# Tuning an antibody Fv against a Catenibacterium helix-turn-helix protein

The target is a sigma factor-like helix-turn-helix DNA-binding protein from Catenibacterium, possibly just one domain of it. The binding site is mostly helical, with a short connecting loop and a mix of acidic, basic and aromatic side chains.

Target sequence: MTTDEVREYLKSYKIYKDRIEYIDNKVLNVHSIQYNKVIGRTSEPKSQNDYIMMKEECKKEMENIRNTINRVTTLKYRMALYYRYVDGLTEYDIADIMGMALRTIQRYEYKGIEELANILE

Starting Fv: VH: EVQLVESGGSVVQPGRALRLSCAASGITFDYSAEYWVRQAPGKGLEWLGYIFEQNGRTYYADSVKGRFTISRDNSKNTLYLQMNSLRIEDTAVYYCAKRSYNDDQPYEREEVWGQGTTVTVSS VL: QSVLTQPRSVSGSPGQSVTISCTGTSSEIGDDNDISWYQQHPGKAPKFMIYDDSERPSGVPDRFSGSKSGNTASLIISGLQAEDEADYYCSSDLSISRMVFGGGTQLTVL

In silico complex, binder last:
């Protein structure tokens, strides 16, 4: 994979996370659930079971992304990627936590993405 | 191109306050850090503190922490250094500098410096 | 607080090469610390010459080069010219909250 493709793959973690949050809000909406029961099930909006399945698919993809980051062998690079893409921290926060210059964190992220690009097809 | 112009340097008595300004003009960097550096007569360069433009976070050298404050007015594109409780050892030329941090390429960095403004603290 | 160690002065003849060293502790100058170099002529502001240990900003002649090995950074000036006579400072980015300069080196061109 290219480094740009790896970066987009890691960025998708937040997309799946936000989708789960949307589904949780939609599933908790009693109004939408009652409307679906009244109308019936054929040719209807997504059911509660459909949302559960979509949520599980998102969780599986998020786990795959976490496992991918864990394949980075250099600890500093792996930590920076995990903070950035899984924990969703800003580079400023990561620099504070790791005790490094901001440019150093940017370099760790770049080098971690390069390791993954060489590993991933 | 970015240009930086410091102003506000003067002669003041110990214990007084002074505010320096650093006006930026021209095409600005994406993400940047701005900082102040001083140089006492016949001495080397001393970093005083950072401000990060994107989030407004500030950091200070131990030598000035608690006495100096860095701030920004984004509407004027101007950096400030507020110096309180001035001491004779604060006598220096004060420079501002602006450094890019938002380059996706780790090997490209731009940095510009102002011409300096002189602060003299004497009784 | 800490000041990176530079020689007080170095000299060279036109056309020769000189090296200016910058030494610190492993936490000041290590694999993870970015080293920059600045040139300062008398009465002028410092000029940005080298960043990220060895990279040159646009407009800096390629006779200026930088390197880092162990806990020592070096500025190498080849093809020495009279206008290179100036003070030179190294700096290290220690963390998001700290930057430190070296004590400075006076280069004389004889």
């Amino acid at each position: 994979m290219t480094t740009d493709e790896v970066r987009e793959y890691l960025k998708s973690y937040k997309i799946y996370k936000d989708r789960i949050e949307y589904i949780d809000n939609k599933v908790l909406n009693v109004h939408s659930i009652q409307y679906n029961k009244v109308i019936g099930r054929t040719s209807e909006p997504k059911s509660q079971n459909d949302y559960i399945m979509m949520k599980e698919e998102c969780k599986k993809e998020m786990e795959n992304i976490r496992n991918t980051i864990n394949r980075v062998t250099t600890l500093k690079y792996r930590m920076a990627l995990y903070y950035r893409y899984v924990d969703g921290l800003t580079e400023y926060d990561i620099a504070d936590i790791m005790g490094m210059a901001l440019r150093t964190i940017q370099r760790y992220e770049y080098k971690g993405i390069e390791e993954l690009a060489n590993i991933l097809e | 191109e970015v240009q930086l112009v410091e102003s506000g340097g003067s002669v003041v008595q110990p214990g007084r306050a002074l505010r320096l300004s650093c006006a930026a003009s021209g095409i600005t960097f994406d993400y940047s850090a701005e900082y102040w550096v001083r140089q006492a007569p016949g001495k080397g360069l001393e970093w005083l503190g950072y401000i990060f433009e994107q989030n407004g976070r500030t950091y200070y050298a131990d030598s000035v922490k608690g006495r100096f404050t860095i701030s920004r007015d984004n509407s004027k594109n101007t950096l400030y250094l507020q110096m309180n409780s001035l001491r004779i050892e604060d006598t220096a030329v004060y420079y501002c500098a602006k450094r890019s941090y938002n380059d996706d390429q780790p090997y490209e960095r731009e940095e510009v410096w102002g011409q300096g403004t002189t602060v003299t603290v004497s009784s | 607080q800490s000041v990176l160690t530079q020689p007080r002065s170095v000299s060279g003849s036109p056309g020769q090469s000189v090296t200016i060293s910058c030494t610190g502790t492993s936490s000041e100058i290590g694999d993870d610390n970015d080293i920059s170099w600045y040139q300062q002529h008398p009465g002028k502001a410092p000029k940005f010459m080298i960043y990220d240990d060895s990279e040159r900003p646009s407009g800096v002649p390629d006779r200026f080069s930088g390197s880092k090995s162990g806990n020592t950074a070096s500025l190498i000036i080849s093809g020495l010219q009279a206008e290179d006579e100036a003070d030179y400072y190294c700096s290290s980015d220690l963390s998001i909250s700290r930057m430190v300069f070296g004590g400075g080196t006076q280069l004389t061109v004889l």

Binder residues are marked HC (heavy chain) or LC (light chain), and unmarked residues belong to the target. Numbering is sequential along each chain, not by an antibody scheme. All structures and binding changes here are computed predictions, not experimental observations. Each variant is built on and compared with the parent, meaning the best design so far.

## CDR-L3, CDR-H2 and the Tyr92 patch

Here's my read on LC p.Ile96Arg: probably a large loss in predicted affinity. In CDR-L3, LC Ile96 rests against Tyr92, Ala95 and Asp96, while its backbone hydrogen-bonds to that of Met100. Arginine might look like a partner for Asp96, but the variant cannot be placed reliably on the target. I infer that this spot suits a compact hydrophobic side chain better than a long, charged one.

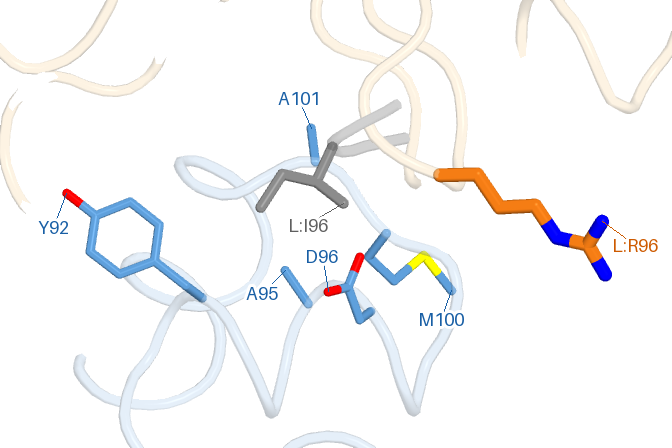
LC p.Ile96Arg laid onto the parent's pose near Tyr92, Ala95, Asp96 and Met100, with the old side chain gray, the new one orange and target residues blue. Dashes in these pictures mark polar contacts in a single prediction; only those that persist from model to model count as bonds in the text.

With HC p.Arg57Asp, predicted affinity falls steeply. HC Arg57, in CDR-H2, forms salt bridges with Asp93 and Asp96. Again the variant has no dependable bound structure, but the likely trouble is that charge reversal turns attraction to this acidic patch into repulsion.

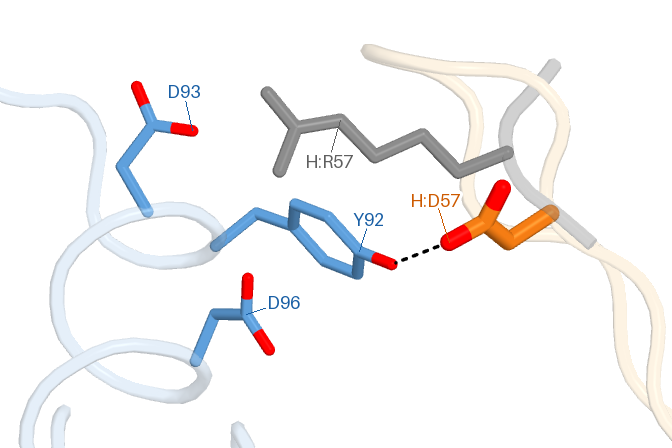
HC p.Arg57Asp with target Tyr92, Asp93 and Asp96.

For HC p.Phe52Ile plus LC p.Asp52Ser, the affinity prediction is a decline from the parent. Isoleucine still meets Tyr92 from CDR-H2, as phenylalanine did, but serine in CDR-L2 gives up the salt bridge to Arg103. Tyr92 also gains contact with HC Tyr31 and loses it with LC Ile96. Either the missing ring or the missing charge could be responsible.

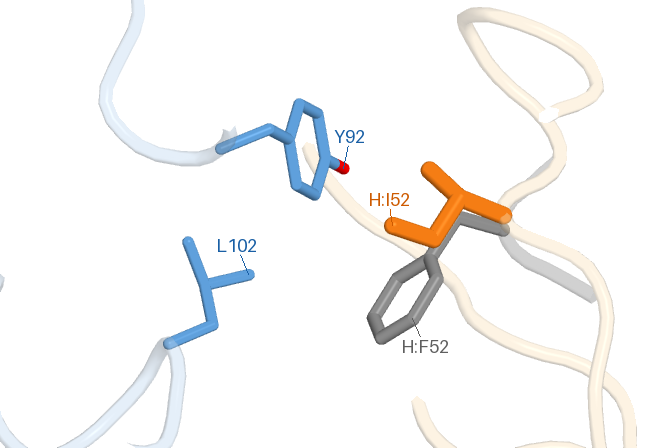
HC p.Phe52Ile with target Tyr92 and Leu102.

## The Arg103 helix and its flanks

HC p.Pro106Tyr strengthens predicted binding. In CDR-H3, the proline touches Tyr110 and makes a backbone hydrogen bond to Arg103. Tyrosine lies across Arg103, Gln106, Arg107 and Tyr110 and hydrogen-bonds to Arg107, while HC Asp104 picks up a salt bridge to Lys11. A broad ring with a polar tip plausibly suits these long side chains, which offer both flat surfaces and hydrogen-bonding groups. This becomes the parent.

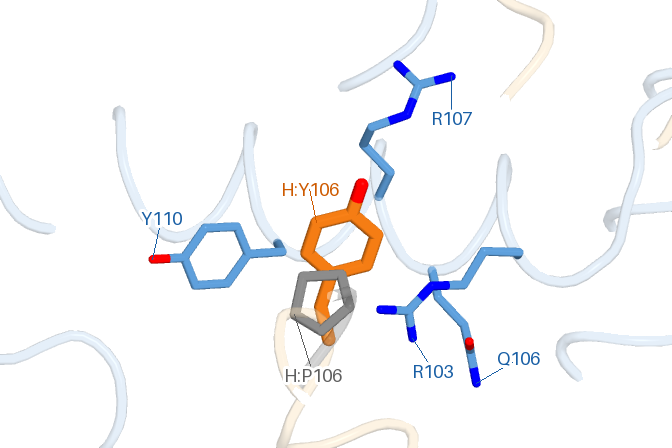
HC p.Pro106Tyr with target Arg103, Gln106, Arg107 and Tyr110.

With LC p.Asp34Leu installed, the Fv is predicted to be an equivalent binder. This CDR-L1 position trades a salt bridge with Arg107 for packing against Arg103 and Arg107. Arginine has a hydrocarbon stem as well as a charged tip, so the two kinds of contact may be worth about the same. The parent keeps its aspartate.

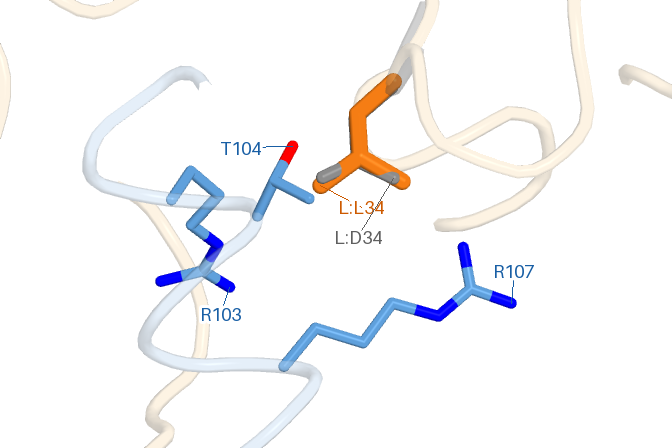
LC p.Asp34Leu with target Arg103, Thr104 and Arg107.

My read on HC p.Asn55Trp is a large drop in predicted affinity. HC Asn55 sits against Tyr92 in CDR-H2, and with tryptophan there the complex cannot be modelled with confidence. The bulky ring may crowd the interface or disturb the loop, though there are no new contacts to confirm either.

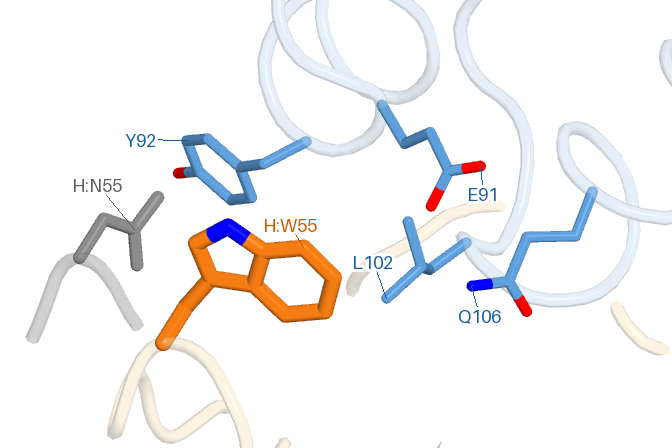
HC p.Asn55Trp with target Glu91, Tyr92, Leu102 and Gln106.

When the binder carries HC p.Asp103Tyr, predicted affinity holds steady. The CDR-H3 aspartate only grazes Arg84, Glu91 and Gln106, whereas tyrosine settles against Glu91 and Tyr92. The added contact apparently brings no net benefit, and the substitution is not kept.

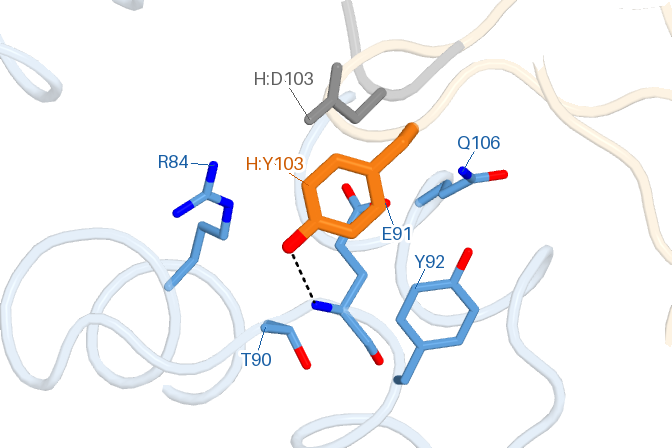
HC p.Asp103Tyr with target Arg84, Glu91, Tyr92 and Gln106.

The prediction for HC p.Arg109Asn with LC p.Asp32Thr is lower affinity than the parent's. Asparagine in CDR-H3 keeps contact with Arg103 while removing a positive charge beside it. In CDR-L1, however, threonine retains only the backbone hydrogen bond to Thr104. Gone are the aspartate's salt bridge to Lys76, its hydrogen bond to Tyr108 and its packing with Lys76, Met100 and Tyr108. I suspect those losses, although neither substitution is tested alone.

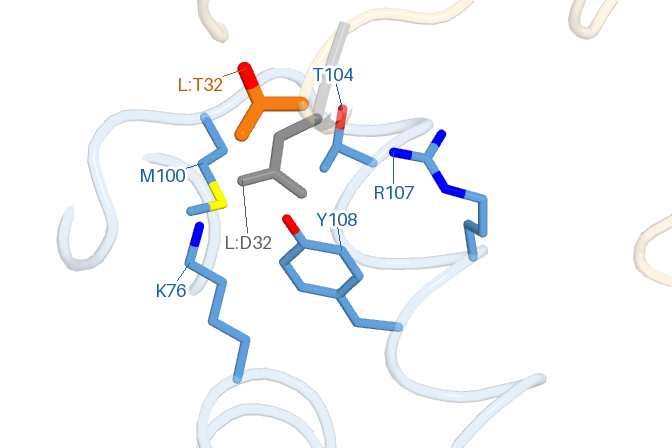
LC p.Asp32Thr with target Lys76, Met100, Thr104 and Tyr108.

## The loops around Tyr92, Gln106 and Arg107

Together, HC p.Tyr31Leu, HC p.Phe52Tyr and HC p.Arg109Tyr strengthen predicted binding. In CDR-H1, leucine reaches Tyr92, where the old tyrosine had no consistent contact. HC Tyr52 preserves the packing with Tyr92 and Leu102, and HC Tyr109 lies against Arg103 without arginine's like charge. LC Asp93 also comes into contact with Ala101. Better packing and less repulsion are both plausible, but the credit cannot be divided. All three carry forward.

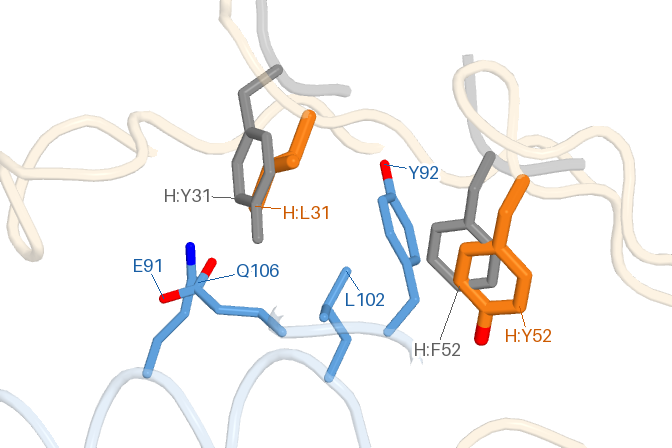
HC p.Phe52Tyr and HC p.Tyr31Leu with target Glu91, Tyr92, Leu102 and Gln106.

With HC p.Tyr106Gln installed, expect a far inferior binder. Glutamine touches only Tyr110, losing the packing with Arg103, Gln106 and Arg107 as well as the backbone hydrogen bond to Arg103. Since tyrosine also outperforms proline here, the likeliest explanation is that a broad ring spans this face of the helix as neither alternative can.

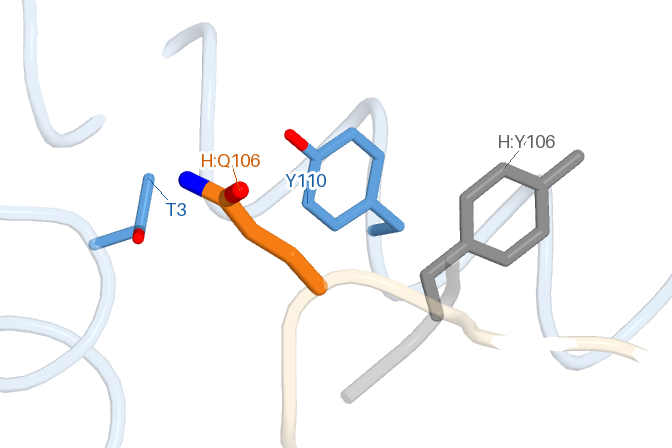
HC p.Tyr106Gln, with the parent laid onto the variant's pose and target Thr3 and Tyr110 drawn.

Here's my read on HC p.Leu31Asn, HC p.Ser32Gly and LC p.Asp34Ser together: probably no real difference in predicted affinity. HC Asn31 replaces packing on Tyr92 with a hydrogen bond, and HC Gly32 skims that residue just as serine did. LC Ser34 hydrogen-bonds to Arg107 in place of the salt bridge.

Nearby, LC Asp31 gains a backbone hydrogen bond to Arg107. Meanwhile HC Gln54 loses its hydrogen bond to Tyr92, HC Tyr101 its contact with Arg103, and HC Asp103 a salt bridge it makes to Arg84 in this parent. Gains and losses may cancel, and none of these substitutions is kept.

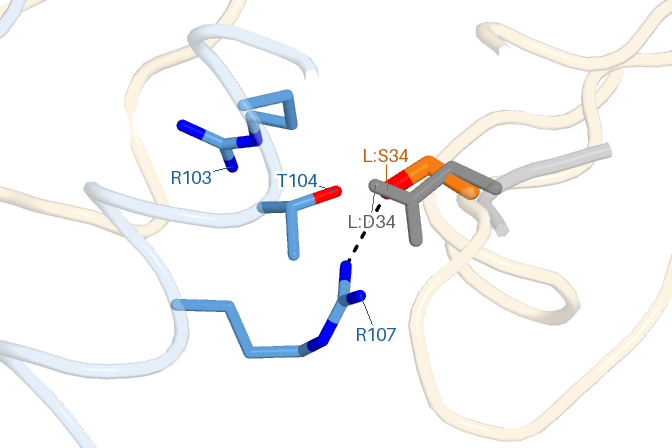
LC p.Asp34Ser with target Arg103, Thr104 and Arg107.

Modified by HC p.Asp103Glu, the binder holds steady in predicted affinity. The longer acid keeps the Arg84 salt bridge, adds packing against that residue and no longer puts a like charge close to Glu91. That sounds helpful, yet as with tyrosine here, the changed contacts make no real difference. The position seems tolerant, and aspartate stays.

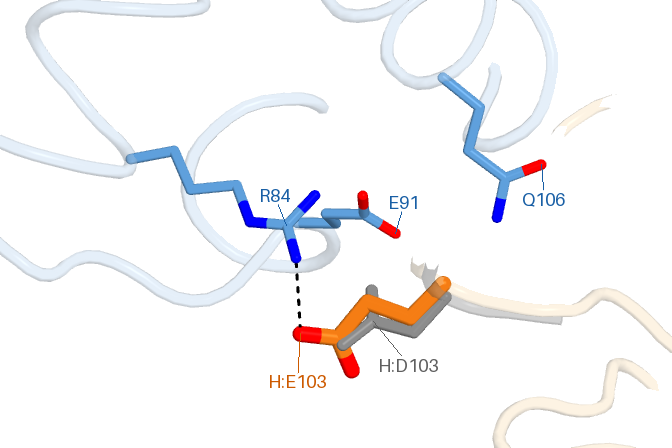
HC p.Asp103Glu with target Arg84, Glu91 and Gln106.

For HC p.Tyr101Ser plus LC p.Asp34Leu, the affinity prediction is an improvement over the parent. In CDR-H3, serine gives up tyrosine's packing with Leu102, Arg103 and Gln106 for a hydrogen bond to Gln106. LC Leu34 again exchanges the Arg107 salt bridge for packing against Arg103 and Arg107, and HC Asp103 gains a backbone hydrogen bond to Arg84.

The leucine alone made no difference in an earlier parent, so I suspect the serine or the combination, perhaps because a smaller residue lets CDR-H3 settle better. Serine is never tested alone, however. Both enter the parent.

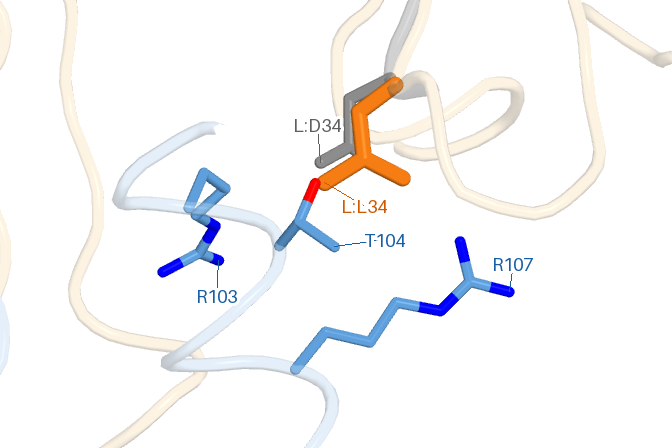
LC p.Asp34Leu with target Arg103, Thr104 and Arg107.

## The basic residues facing CDR-H3 and CDR-L2

HC p.Asp104Trp weakens predicted binding. The CDR-H3 aspartate forms salt bridges with Lys11 and Arg84, and meets Arg7 through packing and a backbone hydrogen bond. Tryptophan keeps only the Arg7 packing, and the backbone bond from HC Asp103 to Arg84 disappears too. This positive cluster appears to need a negative charge more than extra surface.

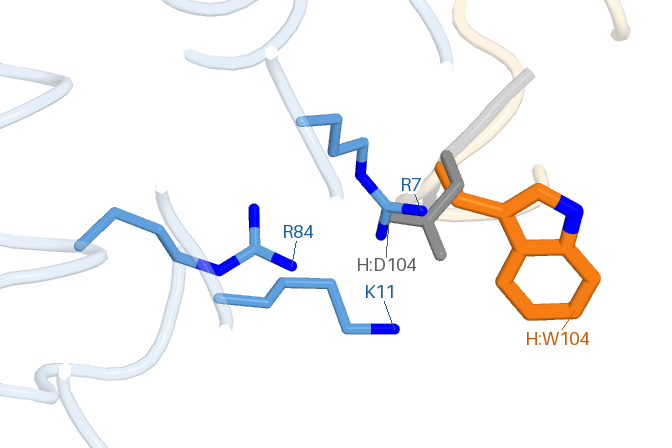
HC p.Asp104Trp with target Arg7, Lys11 and Arg84.

With HC p.Ser32Phe and LC p.Asp52Ile installed, the Fv is predicted to be a much poorer binder. Despite its size, the CDR-H1 phenylalanine only brushes Tyr92 and Leu102. Isoleucine loses the salt bridge and packing with Arg103 and merely grazes Arg107. The HC Leu31 contact with Tyr92 also goes, as do the hydrogen bonds from HC Ser101 to Gln106 and HC Asp103 to Arg84.

Both variants that remove LC Asp52 fare worse, which suggests its charge matters. Each carries another substitution, though, and here phenylalanine may be displacing the heavy-chain loops.

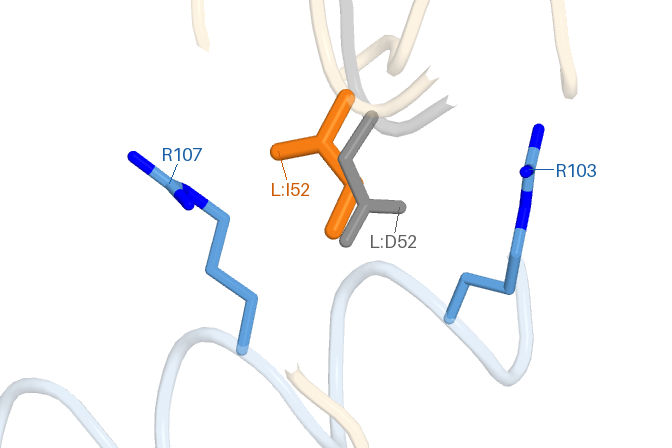
LC p.Asp52Ile with target Arg103 and Arg107.

My read on HC p.Tyr109Met is a probable loss in predicted affinity. Methionine still lies against Arg103, so the direct contact explains little. Elsewhere, HC Tyr107 loses contact with Tyr110 and HC Asp103 its backbone bond to Arg84. The ring may help hold CDR-H3 in shape or stack better with the arginine.

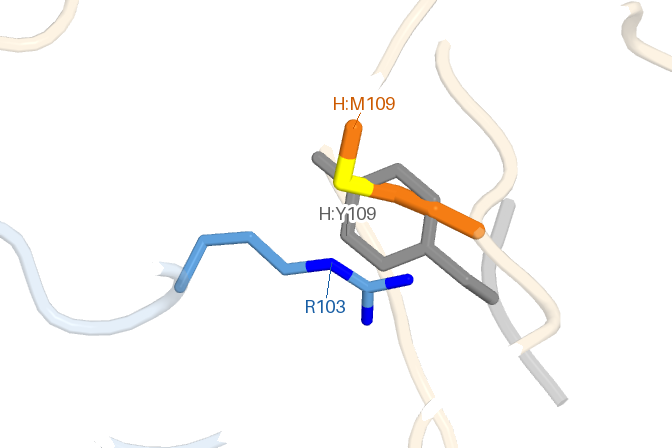
HC p.Tyr109Met with target Arg103.

With LC p.Tyr51His, predicted affinity holds steady. This framework tyrosine has only a glancing contact with Arg103, and histidine makes no lasting one. There is apparently little to lose at this edge, and the parent is retained.

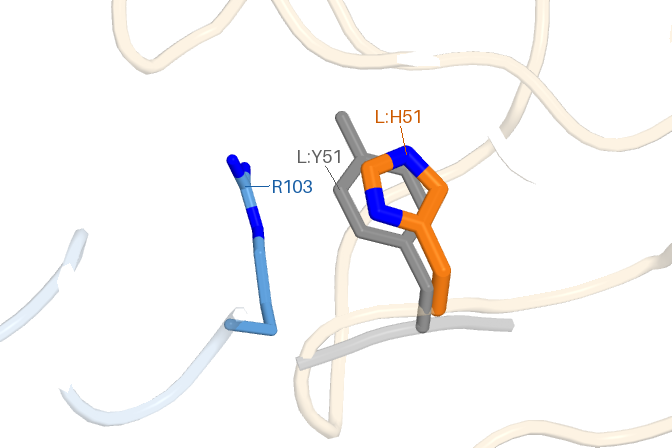
LC p.Tyr51His with target Arg103.

## The whole interface

The best design carries HC p.Tyr31Leu, HC p.Phe52Tyr, HC p.Tyr101Ser, HC p.Pro106Tyr, HC p.Arg109Tyr and LC p.Asp34Leu. It is predicted to bind far better than the starting Fv, and its interface is modelled with confidence.

Final Fv: VH: EVQLVESGGSVVQPGRALRLSCAASGITFDLSAEYWVRQAPGKGLEWLGYIYEQNGRTYYADSVKGRFTISRDNSKNTLYLQMNSLRIEDTAVYYCAKRSSNDDQYYEYEEVWGQGTTVTVSS VL: QSVLTQPRSVSGSPGQSVTISCTGTSSEIGDDNLISWYQQHPGKAPKFMIYDDSERPSGVPDRFSGSKSGNTASLIISGLQAEDEADYYCSSDLSISRMVFGGGTQLTVL

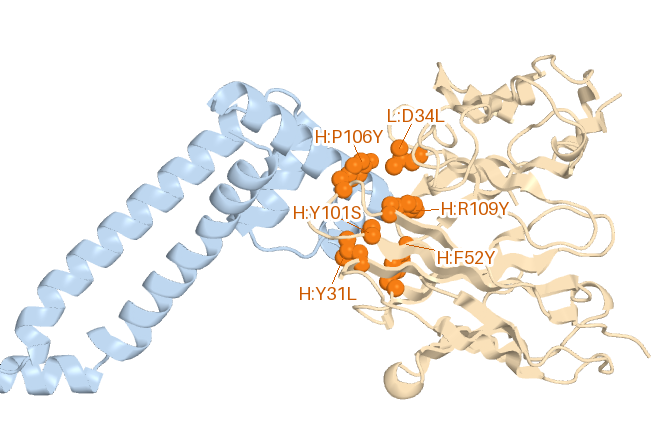
The final complex, with the target pale blue, the binder pale orange and side chains that differ from the start as orange spheres.

On the helix running from Arg103 to Tyr110, the predictions favor aromatic side chains, most clearly tyrosine at HC 106 and also at HC 109. Around Tyr92, they favor keeping the compact hydrophobic LC Ile96 and the small HC Asn55. HC Leu31, HC Tyr52 and the small, polar HC Ser101 belong to favored combinations, but their individual worth is unresolved.

Charges should match the local patch: HC Arg57 for Asp93 and Asp96, and HC Asp104 for Lys11 and Arg84. The evidence for LC Asp32 at Lys76 and LC Asp52 at Arg103 points the same way, though it comes only from paired substitutions. Not every salt bridge is needed, since LC 34 accepts leucine and HC 103 tolerated tyrosine in an earlier parent. LC 51 also has some latitude.

The predictions argue against a long, charged residue at LC 96, an acid at HC 57, and giving up the rings at HC 106 or HC 109. They also discourage adding bulk for its own sake, particularly at HC 55, HC 104 and possibly HC 32.